A minibinder for an enoyl reductase domain

The target is an enoyl reductase (ER) domain-containing protein from Pseudomonadota.

Target sequence: MRAAVFHEVGKRLSIERVLDPVVDAGQVIIEVAEAGICGSDLHITEYGLVPGGTILGHEFAGTVVALGANVAPEWNIGDRVTALPFHACRRCDACEVGLPALCSSVLFTGTRDHPGAYAEYVGARAGMLQRLPAGVTFSEGAMVEPLAVAHHAVEMAKVGRDDAVLIMGAGPIGAAAAMFARSFGARHVIVSEPSAERRALALELGATAVIDPISENAASRFAELAGMRPQVVLECVGKPGLVQQAVELAGIRARIVIAGVCFSEDRFKPMTALSKEVSIQFAQCYTEQNFDAVIDAIAFGKVNPKPMHSRTISLWALPEEFEGLRSDPSACKILIDPRLT

Starting binder sequence: GDPSDGDEEEAAAMMEVMRKLAQLLKKIAFGEATPEEEEEEKELAEEFRRRVAENGNEDDEDVVFIELATEAVERGNRELAARLINTFIMQQ

Computed backbone of the complex, before any changes:
């Protein structure tokens, strides 16, 4: 098969003919229809965190073309699927409580002993497959994984009917969070984002309004738009100072969910939080139930993620497009169709 | 003034130290490092910290990640190191 292969830091991905994957017991082989590029793949290759010879890609959808021994009889050749990319240990504390994404030993498809989807074919464990209903396209299926991250954050925030929601940041996660917050019945879904292009995408995905935090006071503007302070704040940027800002913006007993990744020490004034009885919860990755819910939401027309799909490219174009994302990450989701020439 | 060739050379040298250190920290956190690699990590951690002190770049997010993972390994908390590394790898 043809695949994009990582060899070493400082080299572009190499388009090569490699051996076709061999189907093992409990696994299937999927002919990749579309695969998404994730910022995680850029980090992996920038730091050389996988061996040379690795095929990356963990956001994909396609058609089952081979079944290994002991695959449950509900799976058939021709089935349209996506798959959770988790290869968890199943014995640590996180695994024992049903949160394999938090497994300290988890490996993802496309990171090490599990070749990824920047290829014509990818293997997956049958137990990780999710069926795509007829109304869900392969492009939408390939986006289920990153959408599940946003769905998880919105679910953790317990967004419901009539909530006034502030989303801080409109990168892919924040924009998708706006879409799901609206789908969950929030009355106001207001996105604060300095980029005009990202504000426009948030509106297209279902945000009820947007704020430019550079030129506007976010607290005053939110109150003007919603008639109240936020009942939910989703922080989707991951920079120091944003926890304090979320606490200051929050209404009485607001639910604050931090989905942004910030390695830096962050500080906030507990008395501001105490005076409002807010809660602060952190959200990372997703569960299998998030995958199911995203697929259902798309299938029943509750959400339309198509505006997040920037373009589809060939494997041939992938090495250049991949490097382009290091310097210009403005595209939301670029998908790869390995069958294009 | 003009960012000199010296600034570009220092940035490249710093990036190379960070790459090697991240790779070694990952091996240690997952229980895959040899004793020689564990010792190499200690030497690289000292080099990393010296360069951070000289460059004043302690607020760079990748620099902060490397320091947090290094501290976790130094404290023998390989589980925390692994979680930090998985977050760094899988962030968007």
């Amino acid at each position: 098969m043809r695949a994009a292969v990582f060899h070493e830091v400082g080299k572009r991905l190499s388009i090569e003919r490699v051996l076709d994957p061999v189907v093992d017991a409990g696994q299937v082989i999927i002919e990749v229809a579309e695969a998404g590029i994730c910022g995680s793949d850029l980090h992996i290759t920038e730091y050389g965190l996988v061996p040379g010879g690795t095929i990356l890609g963990h956001e994909f959808a396609g058609t089952v073309v081979a079944l290994g021994a002991n695959v449950a009889p509900e799976w058939n050749i021709g089935d349209r699927v996506t798959a959770l990319p988790f290869h968890a240990c199943r014995r640590c504390d996180a695994c024992e409580v049903g949160l394999p994404a938090l497994c300290s030993s988890v490996l993802f498809t496309g990171t090490r002993d599990h070749p990824g989807a920047y290829a014509e074919y990818v293997g997956a464990r049958a137990g990780m497959l999710q069926r795509l209903p007829a109304g869900v396209t392969f492009s939408e299926g390939a986006m289920v994984e990153p959408l599940a991250v946003a769905h998880h954050a919105v679910e953790m925030a317990k967004v419901g009917r009539d909530d006034a929601v502030l989303i801080m940041g409109a990168g892919p996660i924040g924009a998708a969070a706006a879409m799901f917050a609206r789908s969950f019945g929030a009355r106001h879904v207001i996105v604060s984002e300095p980029s005009a292009e990202r504000r426009a995408l948030a509106l297209e995905l279902g945000a009820t309004a947007v704020i430019d935090p550079i030129s506007e006071n976010a607290a005053s503007r939110f109150a003007e738009l919603a008639g109240m302070r936020p009942q939910v704040v989703l922080e989707c940027v991951g920079k120091p100072g944003l926890v304090q800002q979320a606490v200051e913006l929050a209404g009485i007993r607001a639910r604050i969910v931090i989905a942004g990744v910030c390695f830096s020490e962050d500080r906030f004034k507990p008395m501001t939080a105490l005076s409002k009885e807010v809660s602060i919860q952190f959200a990372q990755c997703y569960t299998e139930q998030n995958f199911d819910a995203v697929i259902d939401a798309i299938a029943f027309g509750k959400v339309n993620p198509k505006p997040m799909h920037s373009r589809t490219i060939s494997l041939w174009a992938l090495p250049e497009e991949f490097e382009g994302l290091r310097s210009d990450p403005s595209a939301c989701k670029i998908l790869i169709d390995p069958r294009l020439t | 003034g003009d960012p000199s060739d010296g600034d570009e050379e220092e940035a490249a040298a710093m990036m190379e130290v960070m790459r090697k250190l991240a790779q070694l920290l990952k091996k240690i956190a997952f229980g895959e490092a040899t004793p020689e690699e564990e010792e190499e990590e200690k030497e690289l951690a000292e080099e990393f910290r010296r360069r951070v002190a000289e460059n004043g770049n302690e607020d760079d997010e990748d620099v902060v990640f490397i320091e947090l993972a290094t501290e976790a390994v130094e404290r023998g908390n390989r589980e925390l190191a692994a979680r930090l590394i998985n977050t760094f790898i899988m962030q968007q």

Every structure and outcome here comes from computation, and none rests on a binding experiment.

We begin with F65T, in the binder's third helix, where the phenylalanine rests against the target's F263. The result is a large predicted loss, and the starting binder remains the current lead. The new design cannot be placed on the target with confidence, so we have no contacts to read. A reasonable inference is that a small, polar threonine cannot stand in for a broad ring lying against another ring.

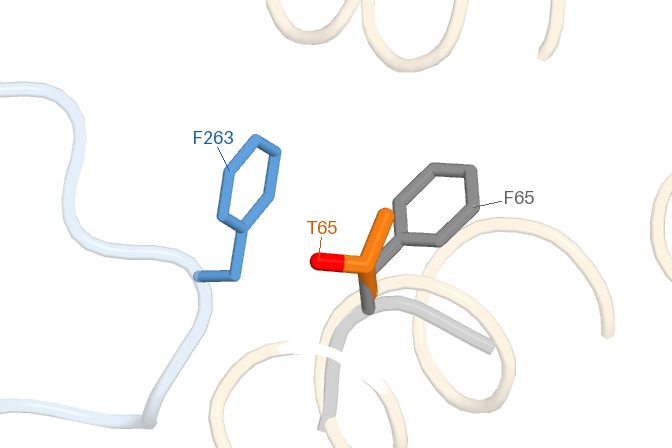
F65T beside the target's F263, with the old side chain in gray, the new one in orange and target residues in blue. The close-ups each come from a single predicted structure, whose polar contacts are dashed; some don't hold up in repeat predictions, and the text doesn't count them.

Now take I89M, in the binder's fourth helix. The isoleucine sits against the target's I44 and L49. Here we get a predicted gain, and this design becomes the current lead, with M89 carried forward. Methionine meets the same target residues, so the contacts alone don't explain the improvement. Perhaps its longer, unbranched chain settles more comfortably against this greasy patch.

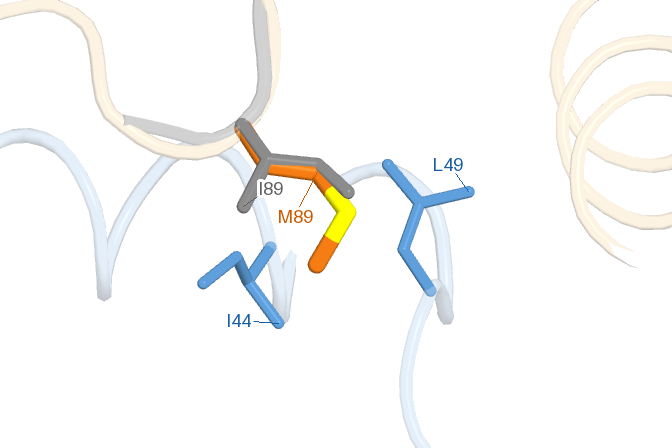
I89M with the target's I44 and L49.

With M18Q we move to the first helix, where the binder's methionine only grazes the target's Y47. This brings a large predicted loss. The glutamine does form a hydrogen bond to Y47, and the binder's A22 comes against that tyrosine too. Further away, the binder's E61 gives up its hydrogen bonds to the target's F263 and S264 and makes a salt bridge with the target's K239, while the binder's D59 backbone bonds to S264. The polar replacement seems to shift how the binder sits, and the new bonds do not make up for it.

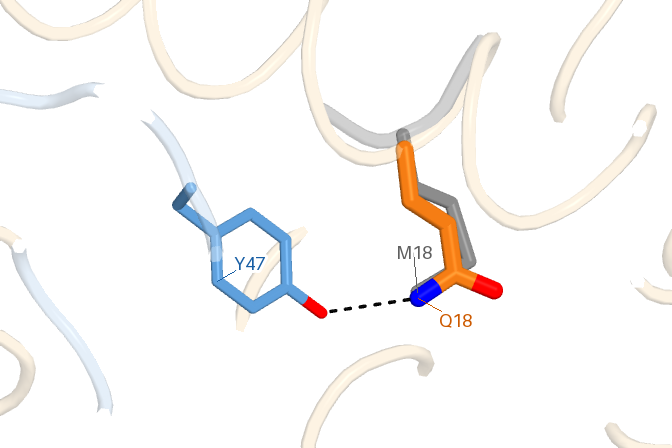
M18Q next to the target's Y47.

A little further along that helix comes Q23T. The binder's glutamine hydrogen bonds to the backbone of the target's Y47 and G48, and lies against G48. The predicted loss is large, with no dependable binding arrangement. Threonine can form hydrogen bonds too, but it is probably too short to reach that backbone. Its branching close to the main chain also suits a helix less well.

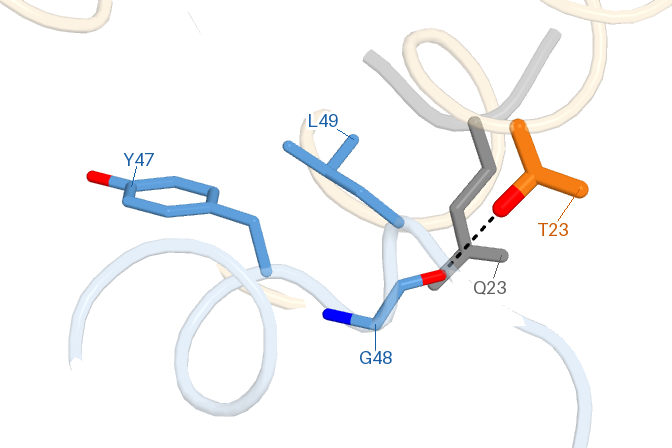
Q23T with the target's Y47, G48 and L49.

The next replacement is L84W, at a leucine in the binder's fourth helix that just brushes the target's F263. We see a large predicted loss, and where the binder would sit becomes uncertain. Light contact need not mean spare room. Tryptophan may crowd F263 or the binder's own helices, though we cannot tell which.

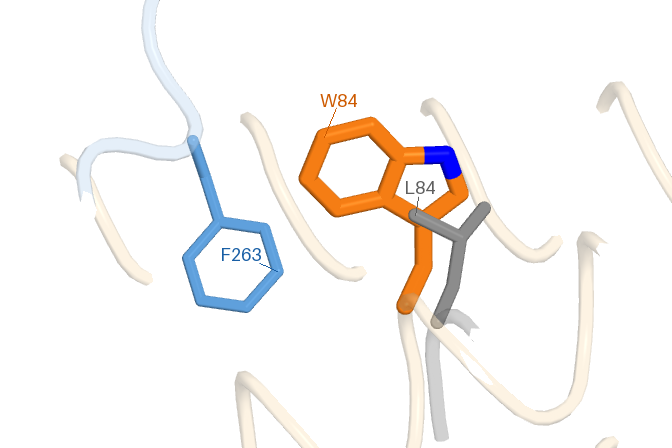
L84W near the target's F263, with the variant laid onto the earlier design's pose.

F65S returns us to the binder's phenylalanine that leans on the target's F263. It comes out as a large predicted loss, without a trustworthy placement on the target. Serine, like threonine, takes away most of the nonpolar surface, which would be expected to leave F263 poorly covered.

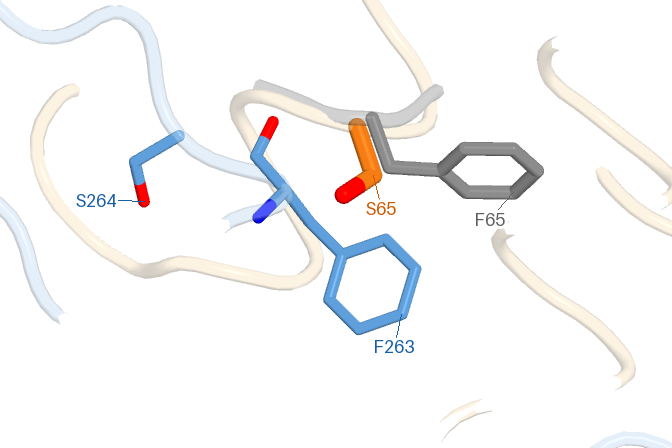
F65S with the target's F263 and S264.

In the binder's short tail, consider Q91S. The glutamine lies against the target's H43, and its backbone hydrogen bonds to the backbone of the target's S40. The outcome is a predicted loss, though a milder one than those so far. Serine has neither contact and touches the target's V261 instead. Since even the backbone bond goes, the longer side chain may be what holds the tail in position for it.

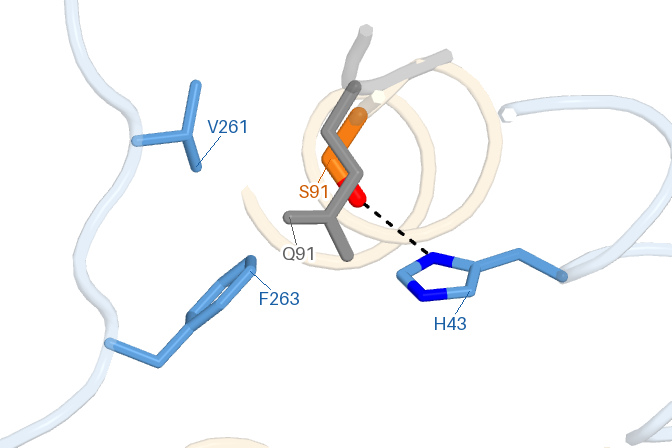
Q91S among the target's H43, V261 and F263.

F65M puts a sizeable nonpolar side chain in place of the binder's ring against the target's F263. This too gives a large predicted loss, and no reliable complex emerges. Threonine, serine and methionine have now fared alike, so greasiness alone appears insufficient. The position probably needs the flat, rigid shape of an aromatic ring, although no other ring has been tried.

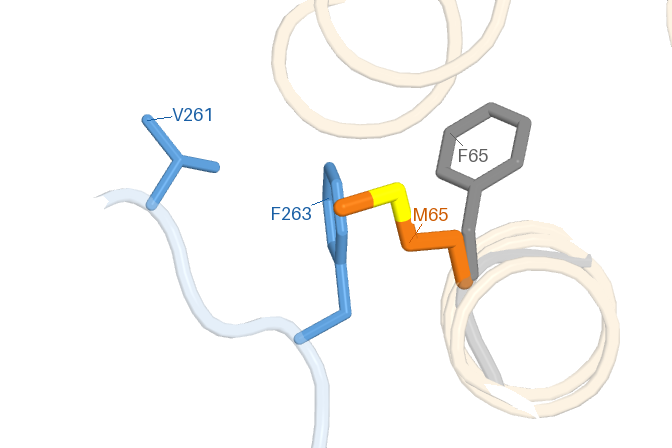
F65M near the target's V261 and F263, with the variant laid onto the earlier design's pose.

Back on the fourth helix we have N86H, where the binder's asparagine touches the target's F108. The prediction is essentially unchanged, and the current lead keeps its asparagine. Histidine holds on to F108 and also reaches the target's V106. Meanwhile, the binder's A82 leaves the target's S104, and the binder's T87 loses its hydrogen bond to the target's Q284. These changes may simply cancel.

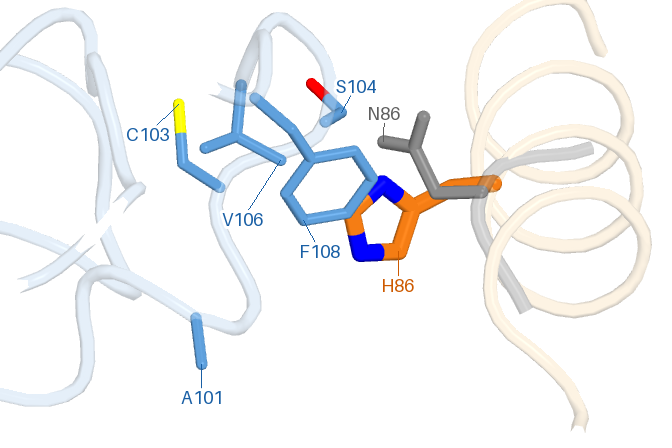
N86H with the target's S104, V106 and F108.

F30Y adds a hydroxyl to a ring in the binder's first helix that rests on the target's S105. A large predicted loss follows. The tyrosine no longer lies against S105 and only skims the target's V106 and L107, while the binder's E61 loses its bond to the backbone of the target's S264. The hydroxyl may have no room or no partner here, but these modest changes don't account for so large an effect.

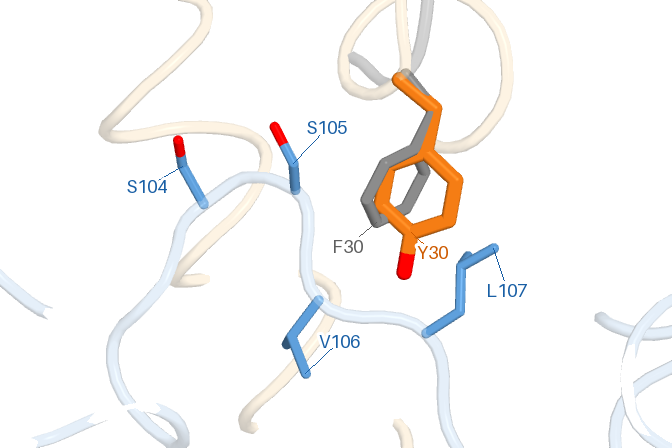
F30Y alongside the target's S105, V106 and L107.

Q92H changes the binder's C-terminal residue, which in the current lead makes only faint contact with the target's C38, G39 and S40. The design shows a large predicted loss, and its position on the target is unresolved. Such light contacts give us little to explain that with. Possibly a stiff ring fits this spot less easily than a flexible glutamine.

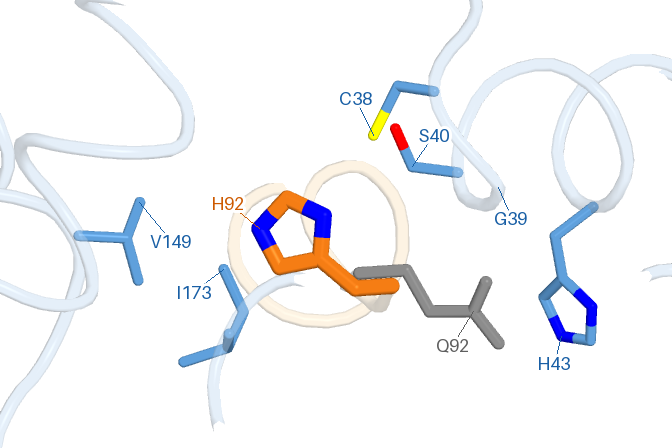
Q92H near the target's C38, G39, S40 and H43.

With Q92F, the same glutamine, lightly touching the target's C38, G39 and S40, gives way to a nonpolar ring. This is a predicted loss, smaller than with histidine. The phenylalanine finds the target's V149, and the binder's E61 loses its bond to the backbone of the target's S264. Both rings fall short of glutamine, which suggests that the tail prefers a slender, flexible side chain, even when a ring can find a nonpolar partner.

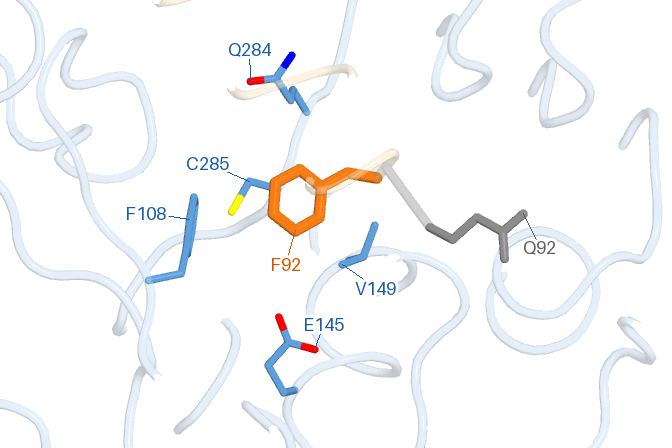
Q92F among the target's F108, E145, V149 and Q284, with the old binder laid onto the new pose.

Let us return to the third helix for V64A. The binder's valine sits against the target's F263 and S264. The replacement yields a predicted gain, so this design, carrying both M89 and A64, is now the current lead. Alanine still touches F263 and S264, and the binder's E61 now also lies against the target's C262. The smaller side chain likely lets the helix nestle closer to this target loop. Alanine also favors a helix more than valine does, which may contribute.

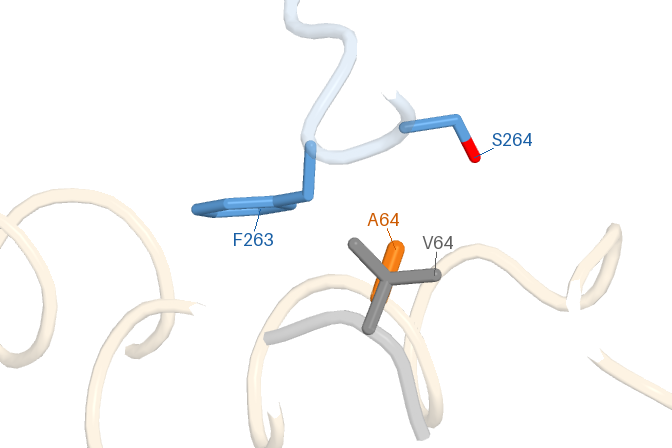
V64A against the target's F263 and S264.

M90F concerns a methionine in the binder's fourth helix that contacts the target's H58 and F108. There is no appreciable predicted change, and the methionine stays. The ring keeps F108 but trades H58 for the target's I44 and T111. In the binder's tail, Q91 swaps its backbone bond with the target's S40 for a hydrogen bond and contact with the target's Q284, and Q92 leaves the target's C38. The binder's D62 also comes close to the target's E46, which has the same charge. The site seems to accept either large nonpolar residue, with the rearrangements roughly balancing.

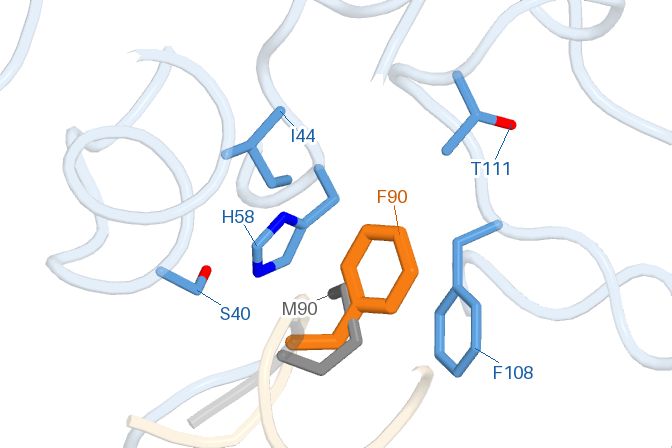
M90F with the target's I44, H58, F108 and T111.

E61Q removes a charge from the binder's third helix. The glutamate rests on the target's C262 and hydrogen bonds to the backbone of F263 and to both the backbone and side chain of S264. The predicted result is about level, so the current lead retains E61. Glutamine keeps all of this except the bond to the S264 backbone. Reach and hydrogen bonding therefore seem to matter more here than charge. That backbone bond also vanished with F30Y and Q92F, and this result suggests its absence alone does not explain those losses.

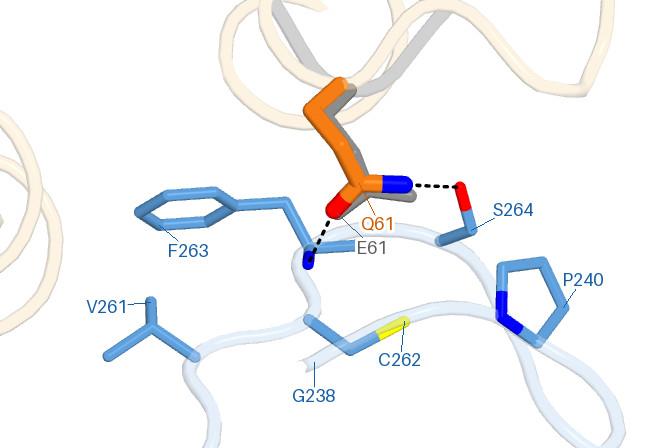
E61Q beside the target's C262, F263 and S264.

The best design overall is I89M+V64A, a large predicted gain over the starting binder, with a confidently modelled interface.

Final binder sequence: GDPSDGDEEEAAAMMEVMRKLAQLLKKIAFGEATPEEEEEEKELAEEFRRRVAENGNEDDEDVAFIELATEAVERGNRELAARLINTFMMQQ

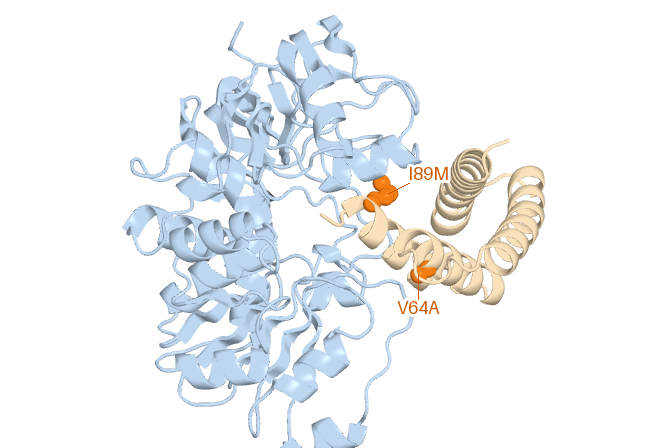
The whole final complex, with the target in pale blue, the binder in pale orange and the side chains that differ from the start as orange spheres.

So what does this target want? The predictions favor a close, nonpolar fit around its F263, supplied by the binder's A64, F65, L68, T87 and F88. Position 65 does best with its aromatic ring, and position 64 with something small. At the edge of that patch, binder position 61 takes glutamate or glutamine to hydrogen bond with the target's loop. Against the target's I44 and L49, methionine is favored over isoleucine at binder position 89, and next door, position 90 accepts methionine or phenylalanine against the target's F108.

Around the target's Y47, the predictions favor keeping the long polar reach of the binder's Q23. The binder's M15, R19, D62 and F88 also meet that tyrosine, and its E32 pairs with the target's R112, but these positions were never varied. In the tail, glutamine is favored at both 91 and 92.

The predictions argue against shortening the binder's Q23 or Q91, putting glutamine at 18, adding a hydroxyl to F30, or introducing tryptophan at 84 or a ring at 92. Residues that hardly touch the target can still be costly to replace, and a new contact is worth little if it unsettles the fit elsewhere.